# Mutating an antibody Fv against a Hyphomicrobium anti-sigma factor

The target is an anti-sigma regulatory factor (Ser/Thr protein kinase) from Hyphomicrobium.

Target sequence: MKFAGQISLQPTPSDVTRLNAWLDRTFVESRIEKSLAADLKLCLNEIVANLISYGLKDRAGPFISIDINLQPGCAKATVRDNGAYFDIREWPLPKDRDLMSGEPGGFGVALIRERASRIDYAREGEFNRLDIACEG

Starting heavy (HC) and light (LC) variable domains, each numbered sequentially: VH: EVQLVESGGGLVQPGGSLRLSCAASGFTIKNYGIHWVRQAPGKGLEWVARILPYYGETRYADSVKGRFTISADTSKNTAYLQMNSLRAEDTAVYYCSRPPLPPNPKGGVWGQGTLVTVSS VL: DIQMTQSPSSLSASVGDRVTITCRASQDIYDAYAWYQQKPGKAPKLLIYSSGTLQSGVPSRFSGSRSGTDFTLTISSLQPEDFATYYCQQIYSEPFTFGQGTKVEIK

Structure prediction before any mutation:
């Protein structure tokens, strides 16, 4: 079954809760493979956590838009935000990562890079666009 | 010890070409963004280009687009800057760098630079 | 492109003085900035990045702050080894532009 959906968020803890509830309902409705659902959910939570702690910190008028496209064997998301440059592909791969880094969100970025089979990033005007896919 | 070492600078005529190298030690370049920044004599710093070696993705400043190509050979732990159609205004010390771009907390690494002089 | 306008272009100060260097961005860049120190004949050295985070090994007399689009590097008590040129950089959006530099000379 194919599914497409969209949610808009503020970078707040209450909206992280709302995102996760929406994701859980979306994954049930789509009947996507549980492992792909778990991977995409993990990636999206780490992406939003990074936006709260770095990209949109103290931002006036912040927004986050998440588009989901789910089909058998493939779970995709596009995340758009109006924050500063933040290309998660700048971060080292998990097996080569220095555990002594200690930076907030850095550990989560390594997980995103490990779990997503494809990552694309671009700036579109004043917005970041991050495309991720988890594939079985 | 984390190091970046540039080489390949020299004197070249306008319209000529040079290839700069940025050899890394103490870390694996495949896992980091590698940037080139230049400094014309007596002038400030100008960002030139970057590569994400794992993804093969590149970005360039408008002043060098179409003339410069950044690349990496991860088996040699080395990044390169191929400079074509060189102009007098490209005269500078060229640094390679692993900068503090979010989310990378391992920024602040610079090589010592290599001088490129474009002169008749 | 985001312009970073740095001031003053140069200054003279004595050991022990408090030194302040200002950088103004042409648009909001929030906390996406860095400060570098460069001594003659040497590569730049990162001092401060992002929300005023001090790079490992940088003395605590260096600090960074932001008020709107104005960014300030402060040296609380100037030391002889602080003679250098200082650059700001925005890391908000490509191209990652630098300020023109501030040369700090010791009287």
């Amino acid at each position: 079954m194919k599914f497409a959906g969209q949610i808009s968020l503020q970078p707040t803890p209450s909206d992280v809760t709302r995102l996760n509830a929406w994701l859980d309902r979306t994954f049930v409705e789509s009947r996507i493979e549980k492992s792909l659902a778990a991977d995409l959910k993990l990636c999206l939570n780490e992406i939003v956590a990074n936006l709260i702690s770095y990209g949109l910190k103290d931002r006036a008028g912040p927004f986050i838009s998440i588009d989901i496209n789910l089909q058998p064997g493939c779970a995709k998301a596009t995340v758009r935000d109006n924050g500063a440059y933040f290309d998660i592909r700048e971060w080292p791969l998990p097996k080569d990562r220095d555990l002594m880094s200690g930076e907030p969100g850095g550990f989560g970025v390594a997980l995103i890079r490990e779990r997503a089979s494809r990552i694309d990033y671009a700036r579109e005007g004043e917005f970041n666009r991050l495309d991720i896919a988890c594939e079985g | 010890e984390v190091q970046l070492v540039e080489s390949g600078g020299g004197l070249v005529q306008p319209g000529g070409s040079l290839r700069l190298s940025c050899a890394a030690s103490g870390f694996t370049i495949k896992n980091y963004g590698i940037h080139w920044v230049r400094q014309a004599p007596g002038k400030g710093l100008e960002w030139v280009a970057r590569i994400l070696p794992y993804y093969g993705e590149t970005r360039y400043a408008d002043s060098v687009k179409g003339r410069f190509t950044i690349s990496a050979d991860t088996s040699k732990n080395t990044a390169y800057l191929q400079m074509n159609s060189l102009r007098a205004e490209d005269t500078a010390v060229y640094y390679c760098s692993r900068p503090p771009l979010p989310p990378n907390p391992k920024g602040g690494v610079w090589g010592q630079g290599t001088l490129v002089t474009v002169s008749s | 492109d985001i312009q970073m306008t740095q001031s003053p272009s140069s200054l003279s100060a004595s050991v022990g003085d408090r030194v302040t260097i200002t950088c103004r961005a042409s648009q909001d860049i929030y906390d996406a900035y860095a400060w570098y120190q460069q001594k003659p004949g040497k590569a730049p050295k990162l001092l401060i990045y992002s929300s005023g985070t001090l790079q490992s090994g940088v003395p605590s007399r260096f600090s960074g702050s932001r008020s709107g689009t104005d960014f300030t590097l402060t040296i609380s008590s100037l030391q002889p080894e602080d003679f250098a040129t200082y650059y700001c950089q925005q890391i908000y959006s490509e191209p990652f532009t630098f300020g023109q530099g501030t040369k700090v000379e010791i009287k």

All structures and outcomes here come from computed predictions of the interface, not from measurements.

## Round 1

Mutating LC glutamate 94 to glutamine leaves predicted affinity about the same. Glu94, in CDR-L3, only grazes target Tyr85, while the neutral glutamine rests against it. The closer contact brings no evident benefit, so the starting design remains the reference, the best design so far.

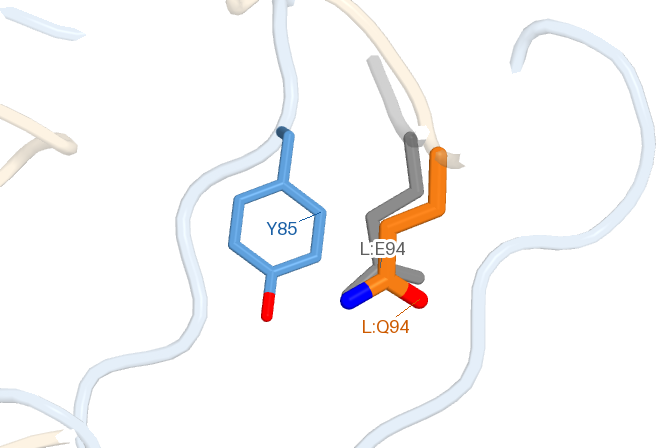
LC glutamate 94 (gray) to glutamine (orange), with target Tyr85 (blue). These views use one predicted model apiece and draw its polar contacts as dashes; a bond that most other predictions lack is treated as absent in the text.

## Round 2

With HC proline 100 changed to threonine, computed binding goes up. Neither residue keeps a contact with the target, so contacts do not explain the gain. Removing proline's backbone constraint may let CDR-H3 settle differently. This variant becomes the reference.

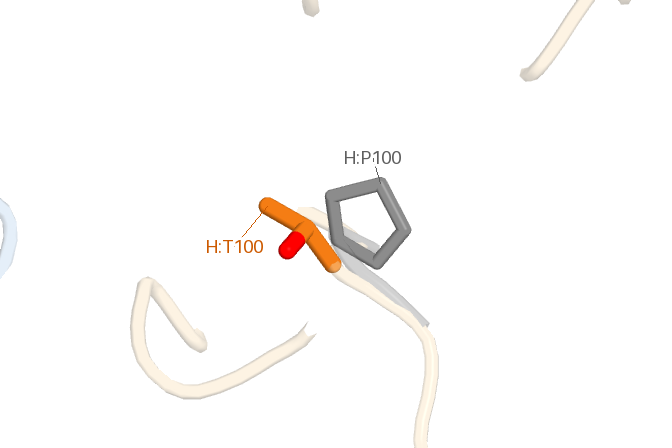
HC proline 100 to threonine, with no target residue near enough to show.

## Round 3

HC glutamate 57 to aspartate, together with LC serine 93 to asparagine, gives higher predicted affinity. In CDR-H2, the shorter Asp57 keeps the salt bridge to target Arg89 and now lies against that residue, without glutamate's close approach to the negative target Asp87 in this model. In CDR-L3, Asn93 retains the hydrogen bond to target Arg123 and adds one to the backbone of target Gly125. Either mutation could be responsible, and both carry forward.

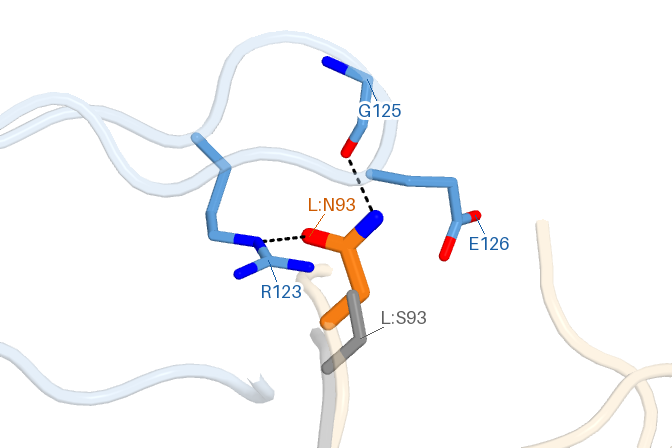
LC serine 93 to asparagine, with target Arg123, Gly125 and Glu126.

## Round 4

This round changes LC isoleucine 91 to tryptophan, tyrosine 92 to isoleucine and asparagine 93 to glutamate. Predicted affinity is far lower. In the reference, LC Ile91 skims target Tyr85 and LC Asn93 bonds to target Arg123 and Gly125. LC Tyr92 covers target Gly83 and Ala84 and hydrogen-bonds to target Arg59 and the Tyr85 backbone. The variant cannot be placed reliably, so which contacts suffer is unknown. The reference stays.

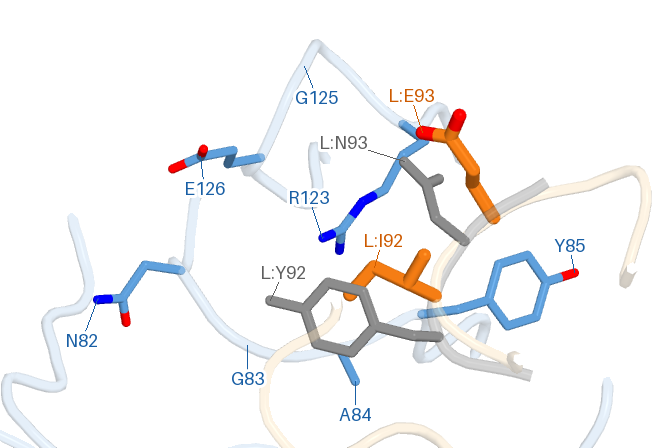
LC tyrosine 92 to isoleucine and asparagine 93 to glutamate, near target Gly83, Ala84, Tyr85 and Arg123.

## Round 5

Pairing HC tyrosine 32 to histidine with HC arginine 59 to leucine leaves computed binding essentially level. Either ring at position 32 sits on target Pro92. Leucine removes a positive charge near target Arg89 but gives up a hydrogen bond to the target Tyr121 backbone, while CDR-H3 gains contacts with target Asp87 and Glu90. These effects may cancel. Neither mutation is kept.

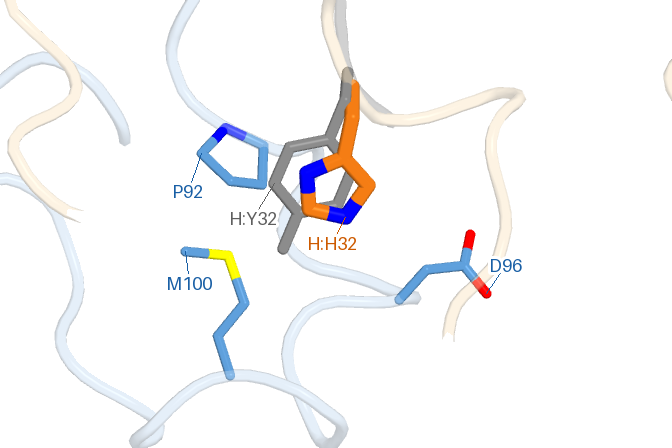
HC tyrosine 32 to histidine, with target Pro92, Asp96 and Met100.

## Round 6

Changing LC phenylalanine 96 to asparagine sends computed binding sharply down. The phenyl ring leans on target Tyr85, whereas the small, polar asparagine finds no lasting partner. The pose shifts, and CDR-H2 loses packing against target Arg89 and Arg113, suggesting that the ring helps orient this design. The reference is unchanged.

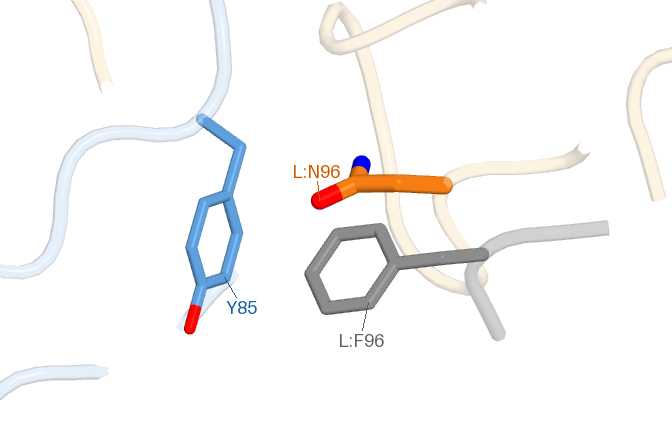
LC phenylalanine 96 to asparagine, with target Tyr85.

## Round 7

After LC tyrosine 30 is mutated to glutamate, predicted affinity is much lower. This CDR-L1 tyrosine lies against target Arg59. Glutamate forms a salt bridge instead, and LC Tyr92 loses its hydrogen bond to the same arginine. Despite new HC contacts elsewhere, a charge pair seems a poor substitute for the ring's broad surface. Tyrosine stays.

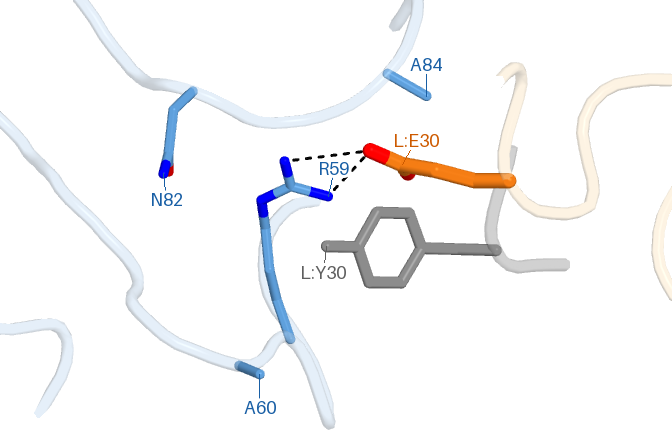
LC tyrosine 30 to glutamate, with target Arg59, Ala60, Asn82 and Ala84.

## Round 8

HC asparagine 31 to tyrosine and HC aspartate 57 to asparagine together make predicted affinity far lower. In the reference, HC Asn31 touches target Leu93 and hydrogen-bonds to target Asp96, while HC Asp57 pairs with target Arg89. Added bulk or lost charge could matter, but there is no dependable pose to check. Both mutations are dropped.

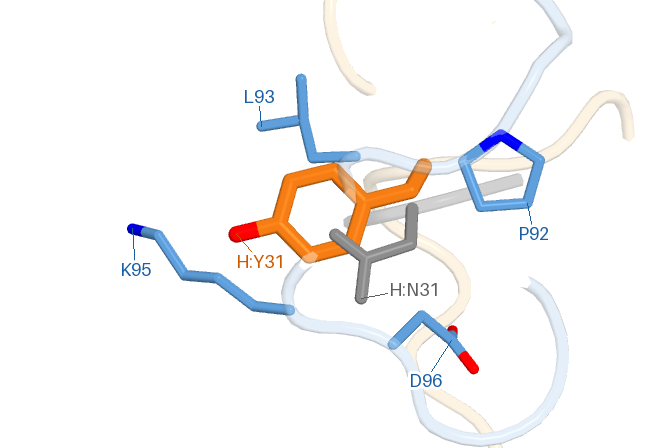
HC asparagine 31 to tyrosine, with target Pro92, Leu93, Lys95 and Asp96.

## Round 9

Next come HC aspartate 57 to lysine and HC proline 105 to phenylalanine, and computed binding goes down steeply. Lysine cannot form aspartate's salt bridge and hardly reaches target Arg89. Position 105 trades contact with target Trp91 for target Tyr54, and HC Leu101 comes away from target Glu90. Charge reversal is a plausible cause, though it is not tested alone. The reference holds.

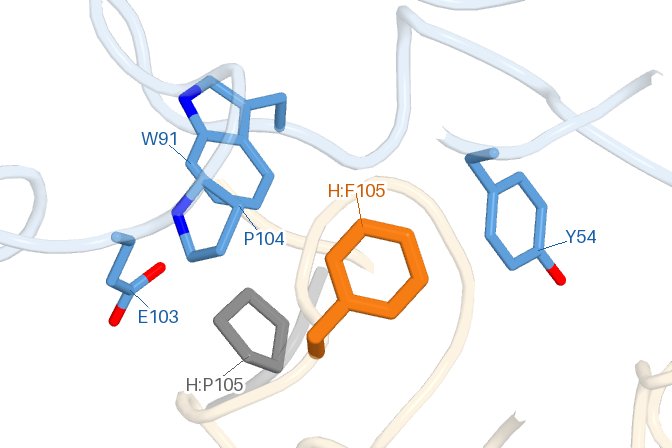
HC proline 105 to phenylalanine, with target Tyr54, Trp91, Glu103 and Pro104.

## Round 10

Combining HC leucine 52 to phenylalanine, HC proline 103 to valine and LC tyrosine 92 to methionine yields much lower predicted affinity. In the reference, HC Leu52 fits against target Arg89 and Glu90, HC Pro103 against the hydrophobic target Phe86, Ile88 and Trp91, and LC Tyr92 against target Gly83 and Ala84. The replacements are nonpolar, so shape may be the problem, but the variant's placement is too uncertain to tell. None is retained.

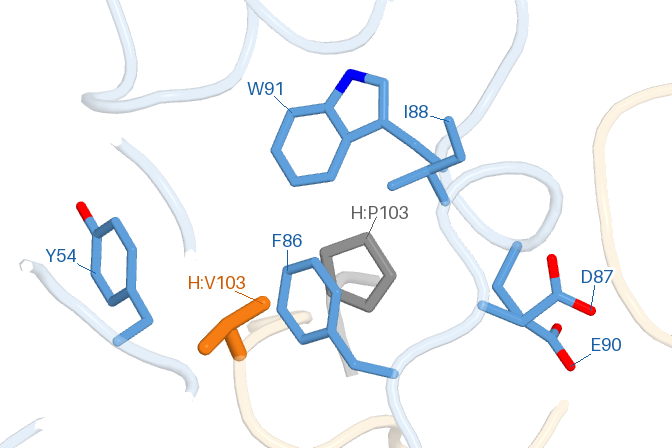
HC proline 103 to valine, overlaid on the reference pose near target Phe86, Ile88 and Trp91.

## Round 11

With LC glutamine 55 to tyrosine and LC phenylalanine 96 to tyrosine, computed binding goes far down. Gln55, in CDR-L2, has no persistent target contact, while Phe96 meets target Tyr85. An added hydroxyl might fit poorly there, but without a trustworthy pose or separate tests, the cause stays open. The reference stands.

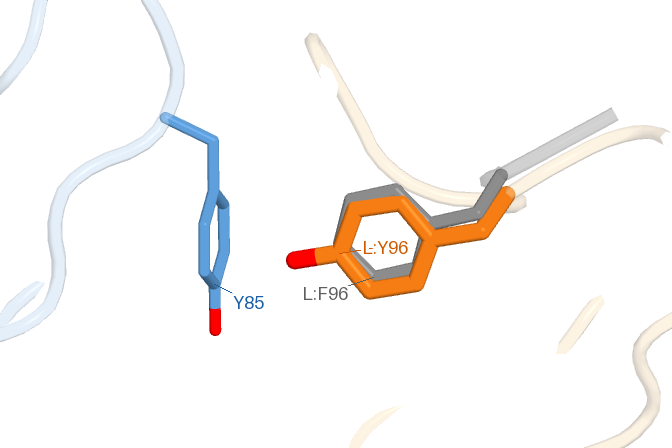
LC phenylalanine 96 to tyrosine, overlaid on the reference pose beside target Tyr85.

## Round 12

HC tyrosine 54 to glutamate plus LC phenylalanine 96 to proline leaves predicted affinity roughly unchanged. HC position 54 exchanges packing on target Leu93 for a salt bridge with target Arg113. LC Pro96 loses the contact with target Tyr85, while LC Tyr92 picks up target Arg123 and Glu126. The gains may offset the missing ring, or proline may suit this loop. Neither mutation carries forward.

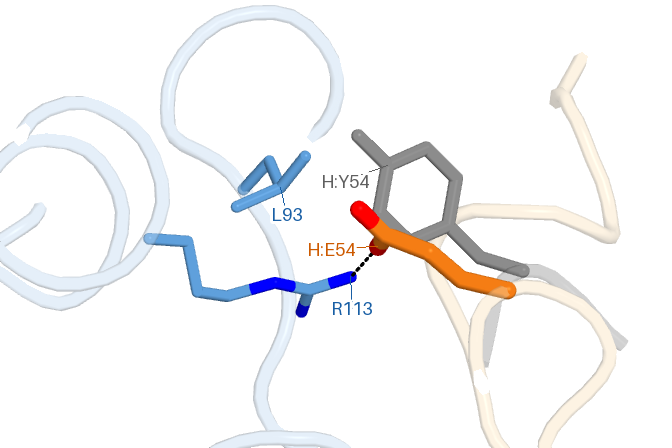
HC tyrosine 54 to glutamate, with target Leu93 and Arg113.

## Round 13

Mutating LC phenylalanine 96 to leucine lowers predicted affinity. Leucine does not hold the contact with target Tyr85, and HC Leu101 loses target Glu90. The penalty is smaller than with asparagine, so hydrophobic character may replace part of what the ring provides. Phenylalanine remains.

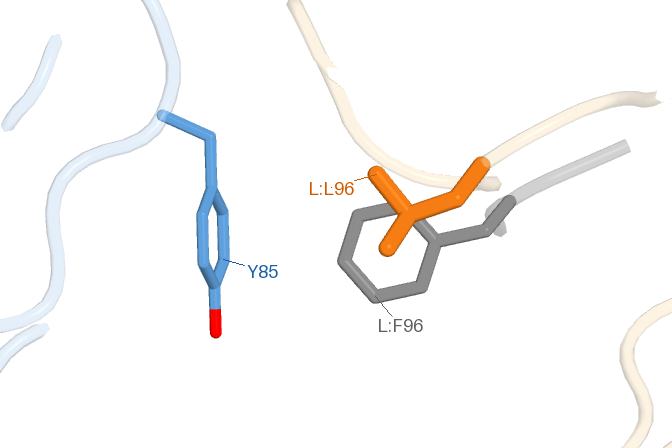
LC phenylalanine 96 to leucine, with target Tyr85.

## Round 14

This round combines HC arginine 50 to leucine, HC proline 103 to leucine and LC tyrosine 92 to leucine. Computed binding goes down a long way. Removing HC Arg50 might ease repulsion from target Arg89, but the other two mutations replace rings that fit against target Phe86 and Ala84, respectively. No reliable pose emerges to explain the loss, and the variant is set aside.

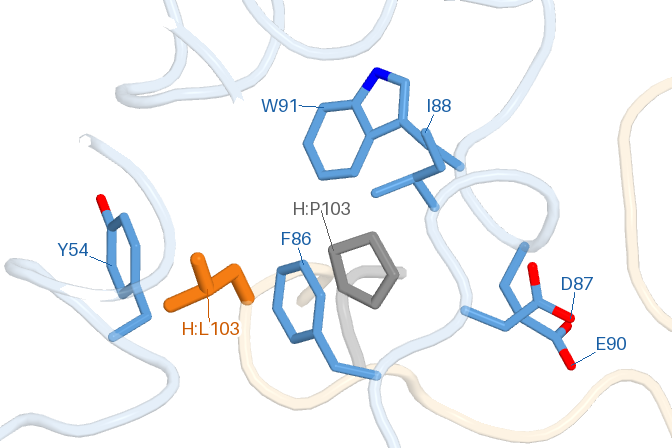
HC proline 103 to leucine, overlaid on the reference pose near target Phe86, Ile88 and Trp91.

## Round 15

This round combines HC asparagine 104 to valine, LC alanine 32 to tyrosine and LC glutamate 94 to arginine. Predicted affinity is higher. Where LC Ala32 only brushes target Ala84, tyrosine reaches far enough to pack against target Tyr54 and Ala84 and to hydrogen-bond with the backbone of target Tyr54 and Gly55.

LC Arg94 stays against target Tyr85, adds a hydrogen bond to it and forms a salt bridge with target Glu90, which glutamate could not do. HC position 104 moves from target Glu90 to Pro92, a suitable nonpolar partner for valine. The pose also shifts, and no single mutation can take the credit. All three enter the reference.

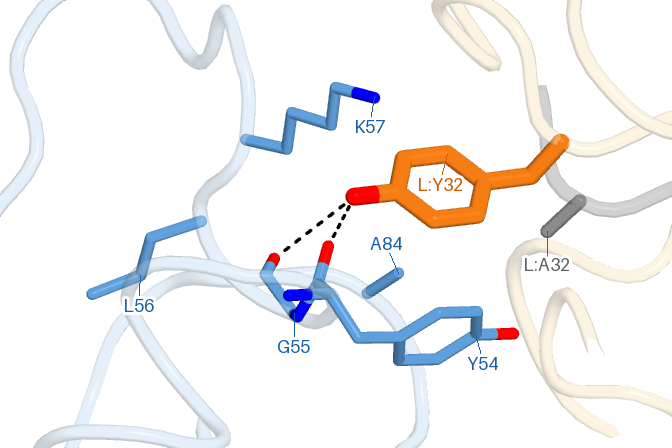
LC alanine 32 to tyrosine, near target Tyr54, Gly55 and Ala84.

## Round 16

When HC lysine 106 to arginine accompanies LC tyrosine 92 to aspartate, computed binding goes down. Neither residue at 106 steadily engages the target. LC Asp92 keeps the contact with target Ala84 and the backbone bond to target Tyr85, and adds a salt bridge to target Arg59. However, hydrogen bonds from LC Tyr30 to that arginine and from LC Arg94 to target Tyr85 disappear, perhaps outweighing the gain. The reference is kept.

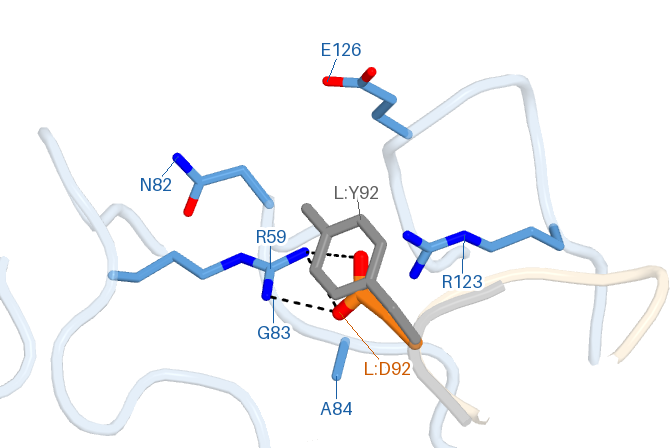
LC tyrosine 92 to aspartate, near target Arg59, Gly83 and Ala84.

## What the predictions favor

The best design comes from round 15, with far higher predicted affinity than the start and a moderately confident modelled interface. It carries HC Asp57, Thr100 and Val104, and LC Tyr32, Asn93 and Arg94.

Final sequence: VH: EVQLVESGGGLVQPGGSLRLSCAASGFTIKNYGIHWVRQAPGKGLEWVARILPYYGDTRYADSVKGRFTISADTSKNTAYLQMNSLRAEDTAVYYCSRPTLPPVPKGGVWGQGTLVTVSS VL: DIQMTQSPSSLSASVGDRVTITCRASQDIYDYYAWYQQKPGKAPKLLIYSSGTLQSGVPSRFSGSRSGTDFTLTISSLQPEDFATYYCQQIYNRPFTFGQGTKVEIK

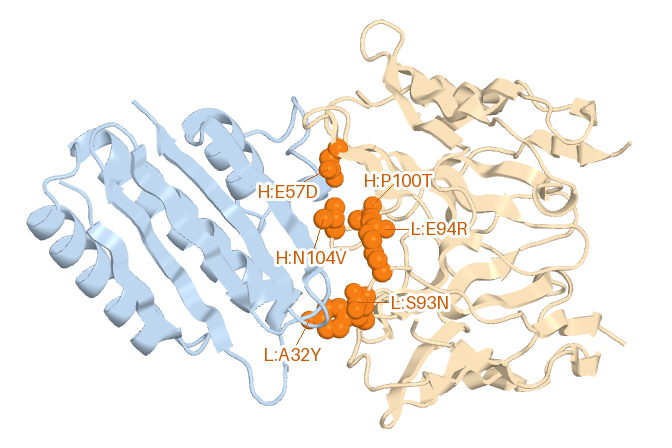
The final complex, with the target pale blue, the binder pale orange and side chains that differ from the start as orange spheres.

The predictions favor a binder that surrounds the target stretch from Ala84 to Leu93. On the LC, that means aromatic side chains: Tyr30 against target Arg59, Tyr32 and Tyr92 against target Ala84, and Phe96 against target Tyr85. Polar LC Asn93 adds a hydrogen bond to target Arg123.

Favored charges are complementary, with acidic HC Asp57 facing target Arg89, and basic HC Arg50 and LC Arg94 facing target Glu90. In CDR-H3, the best design has threonine at 100 and sets compact, nonpolar residues at 102 to 104 against target Tyr54, Trp91 and Pro92. Most of these preferences rest on combined mutations.

Single mutations argue against glutamate at LC 30 and against asparagine or leucine at LC 96, although proline there is tolerated alongside HC Glu54. With less certainty, the predictions disfavor removing the acid at HC 57 or replacing HC Pro103 or LC Tyr92. No variant that trades a tyrosine for a salt bridge raises predicted affinity, so the safer choice is to keep those rings.